# Shaping a nanobody against a Methylobacterium glyoxalase

The only tryptophan in the target, a glyoxalase from Methylobacterium sp. Leaf86, lies in the site considered here. It belongs to a surface of strands and loops where hydrophobic side chains mix with arginines and exposed backbone. The binder is a 116-residue nanobody. All structures here are computed, and each effect on binding is a judgment drawn from a modelled interface, not a measurement.

Target sequence: MNGDVGSTGGAILDHIEFAVADAERSRRFYEGALGSLGISVVIRLGPERSRTGGTRYGMGQDGYPRIWFHDGEAPGTPIHLALATSKRDIVNAFHRAALAAGGIDNGAPGIREQYHPSYYAAFVRDPDGNNIEVVCQVSN

Starting nanobody: EVQLVESGGGQVETGGSLRLSCQASGSGVDEYTYAWFRQRPGKEREFVATIVNDDGTTTYGSSVKGRFTISRDNAKSTVYLQMNSLKPEDTAVYYCYALLGFKRSWGQGTQVTVSS

A model of the two together, with the target as the first chain:
């Protein structure tokens, strides 16, 4: 049946996955931080389904895991990941929740005019130093 | 691979209750995350509820939160959706969904009709 939930059809990114030092710590951070986006853990895979022998978590909005992280190997160089939303209130809620979940502030919610007048974003570092951004680009 | 068969659909009056069942079969059925989705007339399929394979954490769509409850019985390989305080807007085909890694499996659906 058409309408498989979680399919983006034609999108270049189906999912991403990155290494973290401690999968349980990262799970706690991301569940706290990404709630305003409707993103929660939807699947856990144990050592038998992991290249590293660690735990893998998959998170998504609608039952399909789009953001994965795993432990069992050293994290790589920190990445910058930007998640999109259509509401500035969600950017604000992300920033508050990510800080409350133990993230390190890397840019309060606000316009980033160097990009364009409608680029409203916030930035928080996760436990492994990855720069997590939520951005709303909808014109007001 | 998991195969999913829904049951328990039917016609019920506004304010009533129904309990849907999803029988899962195949290898590794206890390792899957399960969810319910629905497709209302003329609408796209939408998320209803999920129960995660890890600790059994449940999540609900905003239109059903507080009225519907997802649960699982691993001994019977069965997932349930208890639907209370039903409204005409809950009329839909309800689909069981299973996820392991990137593997998505769907049941054939069961019709729920809520009459005024």
């Amino acid at each position: 049946m058409n309408g498989d939930v979680g399919s983006t059809g034609g999108a270049i990114l189906d999912h991403i996955e990155f290494a973290v030092a401690d999968a349980e710590r990262s799970r706690r951070f991301y569940e706290g931080a990404l709630g305003s986006l409707g993103i929660s853990v939807v699947i856990r895979l144990g050592p038998e389904r992991s290249r590293t022998g660690g735990t893998r978590y998959g998170m998504g909005q609608d039952g399909y895991p789009r953001i994965w992280f795993h432990d069992g190997e050293a994290p790589g160089t920190p990445i910058h990941l930007a998640l999109a939303t259509s509401k500035r209130d969600i950017v604000n809620a992300f920033h508050r929740a990510a800080l409350a979940a133990g993230g390190i502030d890397n840019g309060a919610p606000g316009i980033r005019e160097q990009y364009h007048p409608s680029y409203y974003a916030a930035f928080v570092r996760d436990p492994d130093g990855n720069n997590i951004e939520v951005v709303c680009q909808v014109s007001n | 691979e998991v195969q999913l068969v829904e049951s328990g659909g039917g016609q019920v009056e506004t304010g009533g209750s129904l309990r849907l069942s999803c029988q899962a079969s195949g290898s590794g059925v206890d390792e899957y995350t399960y969810a319910w989705f629905r497709q209302r007339p003329g609408k796209e399929r939408e998320f209803v509820a999920t129960i995660v394979n890890d600790d059994g954490t449940t999540t609900y769509g905003s239109s059903v939160k507080g009225r519907f409850t997802i649960s699982r019985d691993n001994a019977k390989s069965t997932v349930y959706l208890q639907m209370n305080s039903l409204k005409p807007e809950d009329t839909a085909v309800y689909y069981c969904y299973a996820l392991l890694g990137f593997k998505r499996s769907w049941g054939q659906g069961t019709q729920v009709t809520v009459s005024s």

Numbering runs sequentially along each chain and follows no antibody scheme. Substitutions are always in the binder, and each variant is built from and compared with the working design, the best one so far.

At the start, the binder's CDR1 and CDR2 lie along the target strand from Val41 to Arg44, and binder Glu31 pairs with target Arg49. CDR3 reaches the target's loop from Gly63 to Pro65, along with its His15 and Trp68.

## The strand and the neighbouring loop

As a result of Thr59Asn and Tyr97Ile, predicted affinity decreases. Binder Thr59, in CDR2, only grazes target Ser40, whereas Tyr97, in CDR3, rests on target Gly63 and hydrogen-bonds to its backbone. An isoleucine side chain cannot make that bond, but the variant has no reliable pose in which to check this explanation.

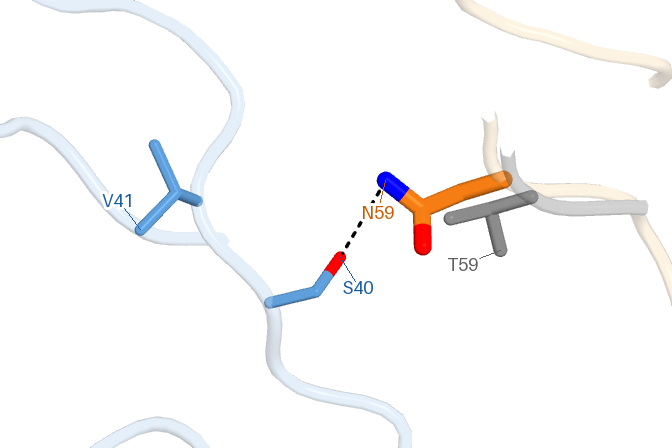
Thr59Asn near target Ser40 and Val41, with the old side chain gray, the new one orange and target residues blue. Throughout, dashed lines are the polar contacts of just the one model drawn; a bond that most other predictions lack is treated as absent in the text.

The Thr33Met and Asp54Tyr variant is modelled as a much weaker binder. Thr33, in CDR1, hydrogen-bonds to the backbone of target Val42, and Asp54, in CDR2, forms salt bridges with target Arg27 and Arg44. The replacements remove a hydroxyl and a charge while adding bulk. Their own contacts cannot be placed with confidence, so the starting design stays.

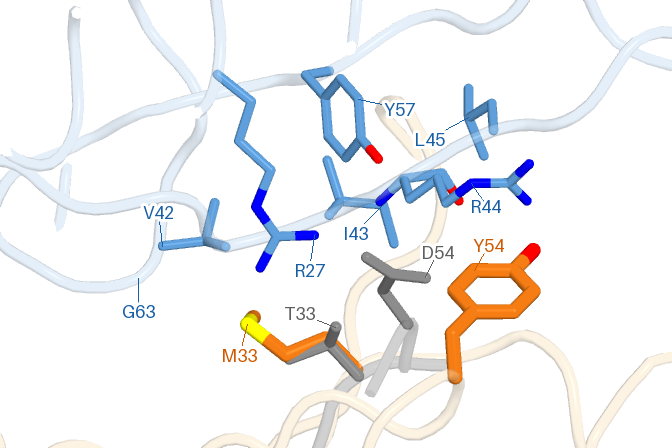
Asp54Tyr and Thr33Met overlaid on the working design's pose, near target Arg27, Val42 and Arg44.

With Thr59Lys and Gly101Leu on the binder, computed binding goes up. Lys59 leans on target Ser40 and forms a salt bridge with the target's own Glu31. In CDR3, leucine packs against target Leu45, which glycine hardly reached. Either gain may offset the lost salt bridge from binder Asp55 to target Arg27. Both substitutions enter the working design.

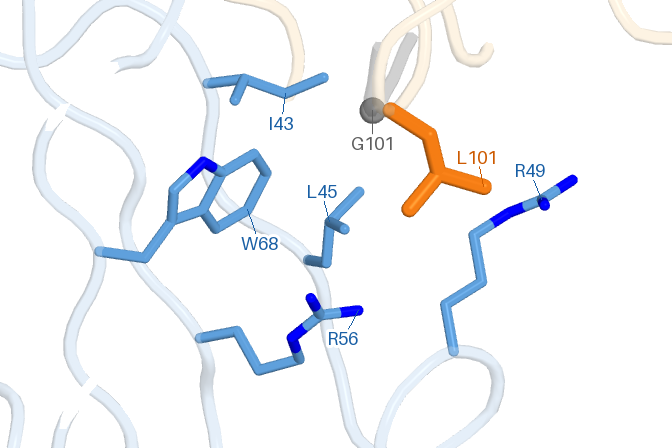
Gly101Leu among target Ile43, Leu45, Arg49, Arg56 and Trp68.

The Asp54Leu variant is predicted to bind about as strongly as the working design. Leucine gives up the salt bridge to target Arg44 but still lies against that residue and also reaches target Leu45, while binder Val52 picks up target Ile43. Added packing seems to compensate for the lost charge pair. Asp54 is retained.

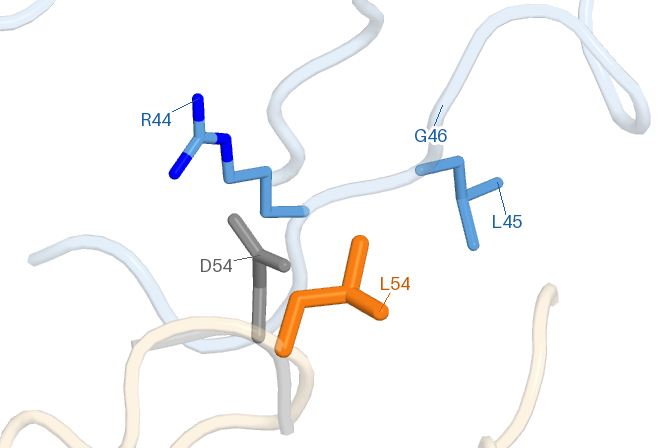
Asp54Leu beside target Arg44, Leu45 and Gly46.

## Around the tryptophan and along the strand

The Tyr97Arg and Phe102Asn substitutions greatly enhance predicted affinity. Arg97 preserves the hydrogen bond to the backbone of target Gly63. Asn102, in CDR3, touches target His15, Tyr64 and Trp68 as phenylalanine did, and adds hydrogen bonds to Tyr64, Trp68 and the Pro65 backbone. An amide can both donate and accept, which suits aromatic residues that carry polar groups.

Nearby, binder Phe47 settles on target Asp62 and Gly63, and Thr33 on target Ile43, although Lys59 loses its salt bridge. The individual contributions are not separated, and both substitutions are carried forward.

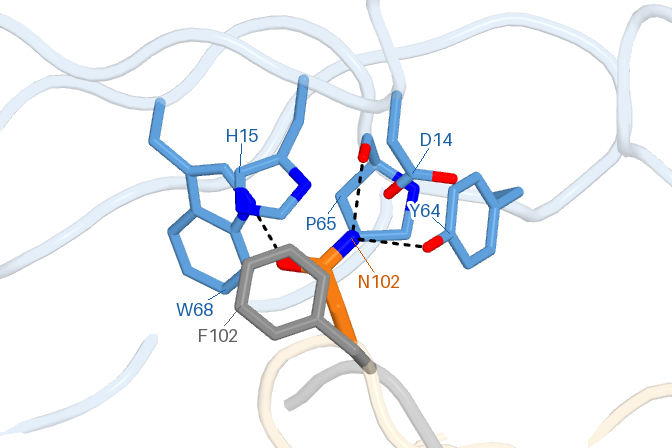
Phe102Asn among target His15, Tyr64, Pro65 and Trp68.

Thr33Ser with Asn53His lowers expected affinity sharply. In the working design, Thr33 and the CDR2 residue Asn53 hydrogen-bond to the backbone of target Val42 and Arg44, respectively, and both contact Ile43 in between. Losing a methyl group and adding a ring may disturb this close fit, though the variant's placement is too uncertain to tell.

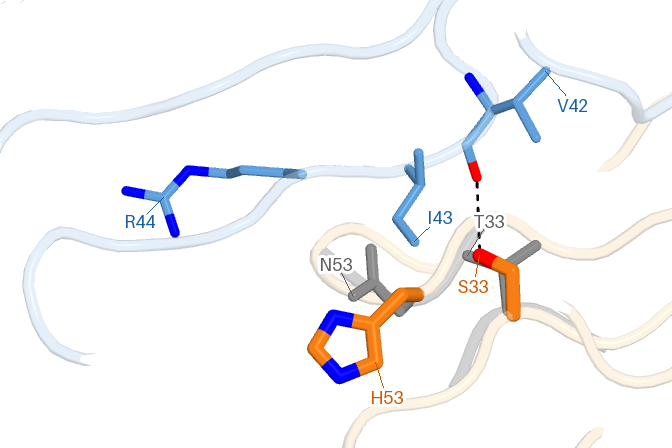
Thr33Ser and Asn53His along target Val42, Ile43 and Arg44.

As a result of Arg97Tyr and Leu101Ile, computed affinity falls steeply. The restored tyrosine still bonds to the backbone of target Gly63, and isoleucine still meets target Leu45. The losses lie elsewhere: binder Thr33 leaves target Ile43, Phe47 leaves Gly63, and Leu99 leaves Tyr64. This suggests that Arg97 helps its neighbours sit well, but the branched Ile101 could also be responsible.

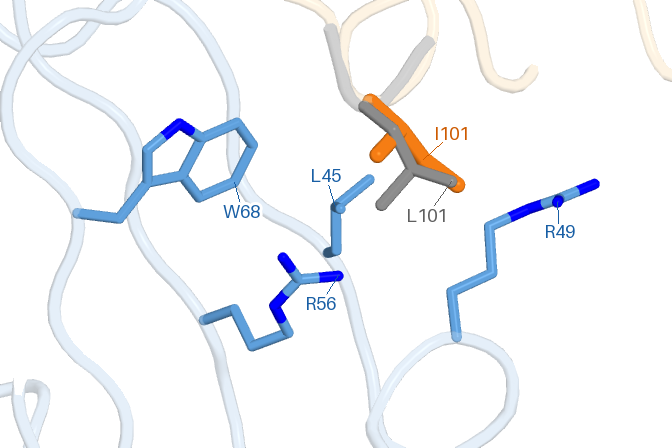
Leu101Ile near target Leu45, Arg49, Arg56 and Trp68.

The Val52Met variant is a much weaker binder in the model. In CDR2, valine packs on target Val41 and Val42, whereas methionine trades Val42 for Ile43, and binder Asn53 loses its contact with Ile43. Lys59 regains its salt bridge, to no net benefit. This substitution is made alone, so the result is direct, and it suggests that the longer chain crowds a place suited to a compact one.

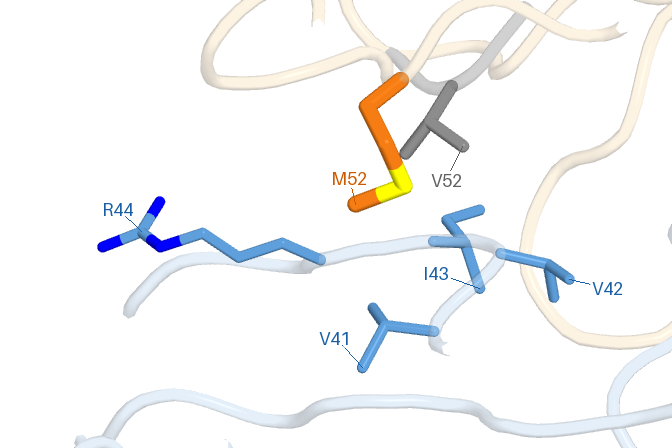
Val52Met against the target strand from Val41 to Arg44.

With Leu101His and Asn102Tyr on the binder, predicted binding goes down. His101 keeps target Leu45, touches Arg49 and hydrogen-bonds to Arg56. Tyr102 holds on to target His15 and Trp68 but loses the bonds to Tyr64 and the Pro65 backbone. The thinner network at position 102 is a plausible cause, though the pairing leaves this open.

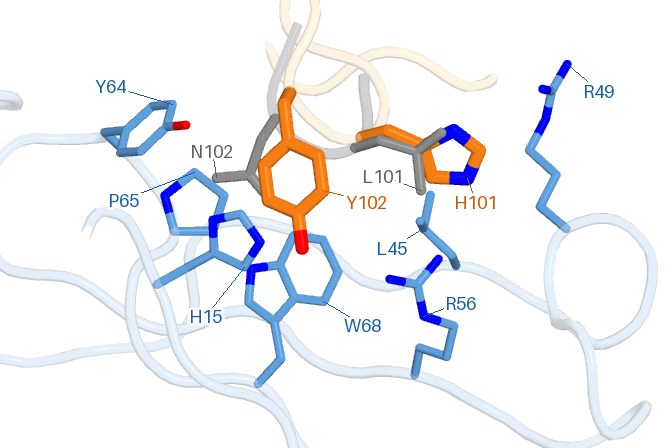
Asn102Tyr and Leu101His near target His15, Arg56, Tyr64, Pro65 and Trp68.

The Asn53Trp and Arg104Thr variant is expected to bind far less strongly. Tryptophan abandons target Ile43 and the Arg44 backbone for Arg49. In CDR3, Thr104 keeps target Tyr64 but lacks arginine's salt bridge to Asp4. The whole nanobody shifts, and Thr33 loses its hold on target Val42, as might happen if a large ring pried it off the strand.

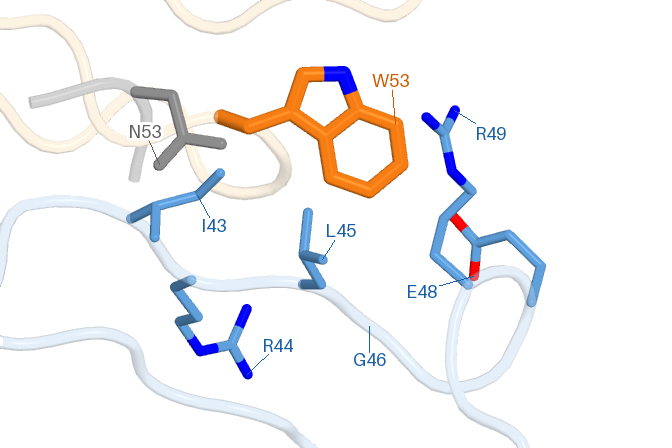
Asn53Trp near target Ile43, Arg44, Glu48 and Arg49.

The Thr33Leu and Arg97Leu substitutions severely reduce modelled affinity. The original side chains hydrogen-bond to the target backbone at Val42 and Gly63, and leucine has no polar group to offer at either place. No dependable pose emerges, so the loss of these anchors remains an inferred cause.

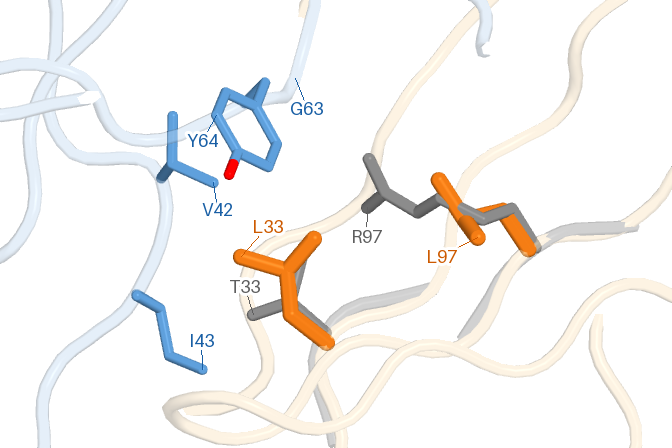
Thr33Leu and Arg97Leu overlaid on the working design's pose, near target Val42, Ile43, Gly63 and Tyr64.

## The arginines and the adjoining backbone

Leu101Asp, made alone, raises predicted affinity. The binder exchanges packing on target Leu45 for a salt bridge with target Arg56, while its Phe47 slips away from target Gly63. Position 101 can evidently reach either a hydrophobic or a charged partner, and the charge pair appears to be worth more. Asp101 joins the working design.

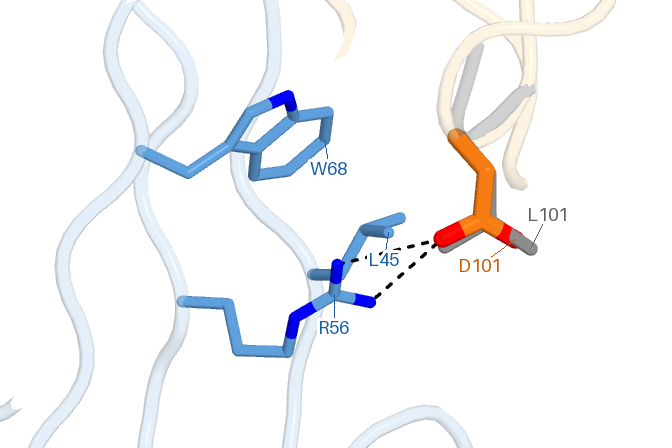
Leu101Asp near target Leu45, Arg56 and Trp68.

As a result of Thr33Met and Asn102Tyr, expected affinity drops markedly. The pair removes the threonine bonded to the backbone of target Val42 and the asparagine bonded to target Tyr64, Pro65 and Trp68. The model cannot settle on a trustworthy arrangement. Each substitution has already appeared in a losing variant, but neither has been examined alone.

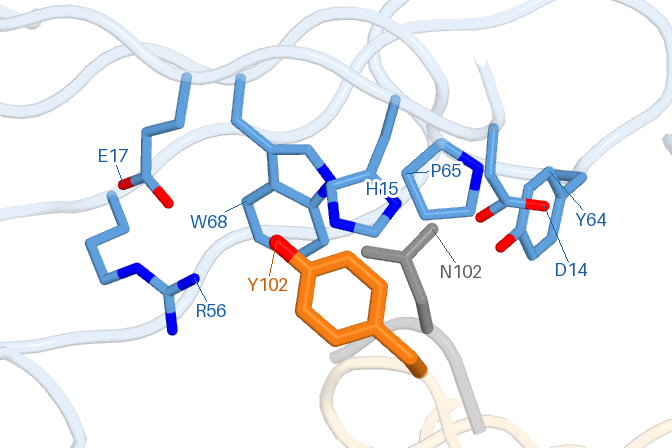
Asn102Tyr near target His15, Tyr64, Pro65 and Trp68.

The Glu31Asp and Asn53Ser variant is computed to be the weaker binder. In CDR1, aspartate reproduces glutamate's salt bridge to target Arg49, as well as its closeness to the like-charged Glu48. Serine, however, loses target Ile43 and the bond to the Arg44 backbone, perhaps because it is too short. Binder Arg104 also loses a bond to the backbone of target Val5.

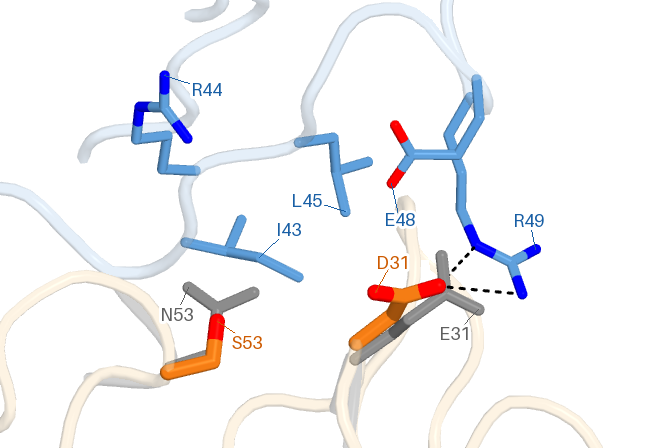
Glu31Asp and Asn53Ser near target Ile43, Arg44, Glu48 and Arg49.

With Thr33Asn and Leu99Val on the binder, modelled binding is far down. Asn33 bonds to the backbone of both target Val42 and Gly63 but no longer packs on Val42 and Ile43. In CDR3, Val99 keeps only target Tyr64, losing Ile43 and Pro65. Binder Val52 and Asn53 also shed strand contacts. Extra hydrogen bonds, including new ones from Lys59, apparently cannot replace this packing.

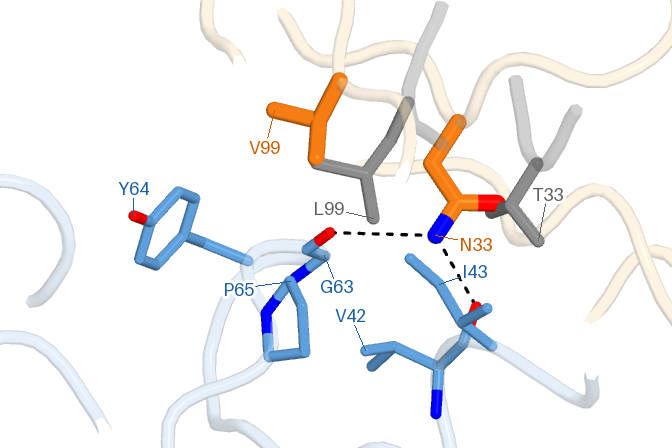
Leu99Val and Thr33Asn among target Val42, Ile43, Gly63, Tyr64 and Pro65.

The Thr33Ser and Asp54Arg variant is predicted to bind less strongly. Serine keeps the bond to the backbone of target Val42 but stops packing on that residue, and binder Asn53 loses target Ile43. Arg54 turns the salt bridge with target Arg44 into a meeting of positive side chains. Since leucine is tolerated at 54, the lost bridge alone is an unlikely explanation; repulsion or looser strand packing may matter more.

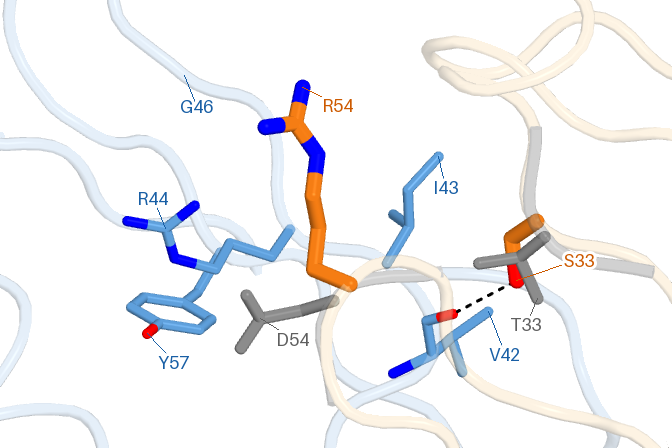
Thr33Ser and Asp54Arg beside target Val42, Ile43 and Arg44.

## The interface as a whole

The best design overall is the one reached with Leu101Asp. It differs from the start by Thr59Lys, Tyr97Arg, Gly101Asp and Phe102Asn, has a confidently modelled interface, and is predicted to bind far more strongly.

Final nanobody: EVQLVESGGGQVETGGSLRLSCQASGSGVDEYTYAWFRQRPGKEREFVATIVNDDGTTKYGSSVKGRFTISRDNAKSTVYLQMNSLKPEDTAVYYCRALLDNKRSWGQGTQVTVSS

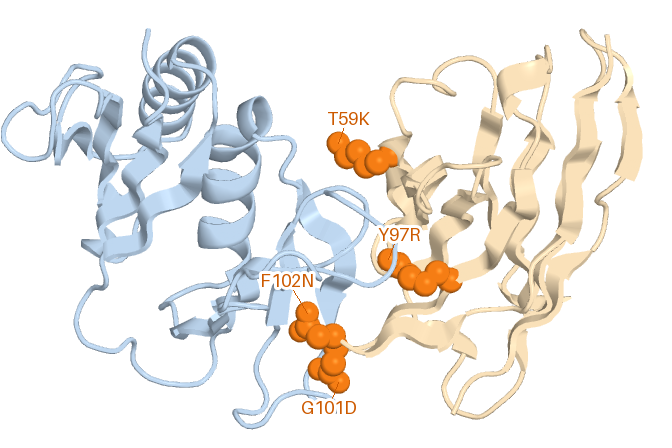
The final complex, with the target pale blue, the binder pale orange and side chains that differ from the start shown as orange spheres.

Along the target strand from Val41 to Arg44, the predictions favor compact binder side chains that combine packing with backbone hydrogen bonds: Thr33, Val52 and Asn53, with Leu99 spanning from target Ile43 to Pro65. Only Val52 is tested alone, but every variant that alters one of these positions fares worse. Binder position 54 accepts aspartate or leucine, and Lys59 has no lasting partner.

On the CDR3 side, the predictions favor polar side chains matched to specific partners: Arg97 at the backbone of target Gly63, Asp101 opposite target Arg56, and Asn102 among target Tyr64, Pro65 and Trp68. Of these, only Asp101 has its benefit isolated. Binder Glu31 and Arg104 hold the edges, at target Arg49 and at target Val5 and Tyr64.

The changes to avoid, on these predictions, are added bulk at binder positions 33, 52 and 53, shorter side chains that give up strand packing, an aliphatic residue at 97, an aromatic ring at 102, and probably a positive charge facing target Arg44.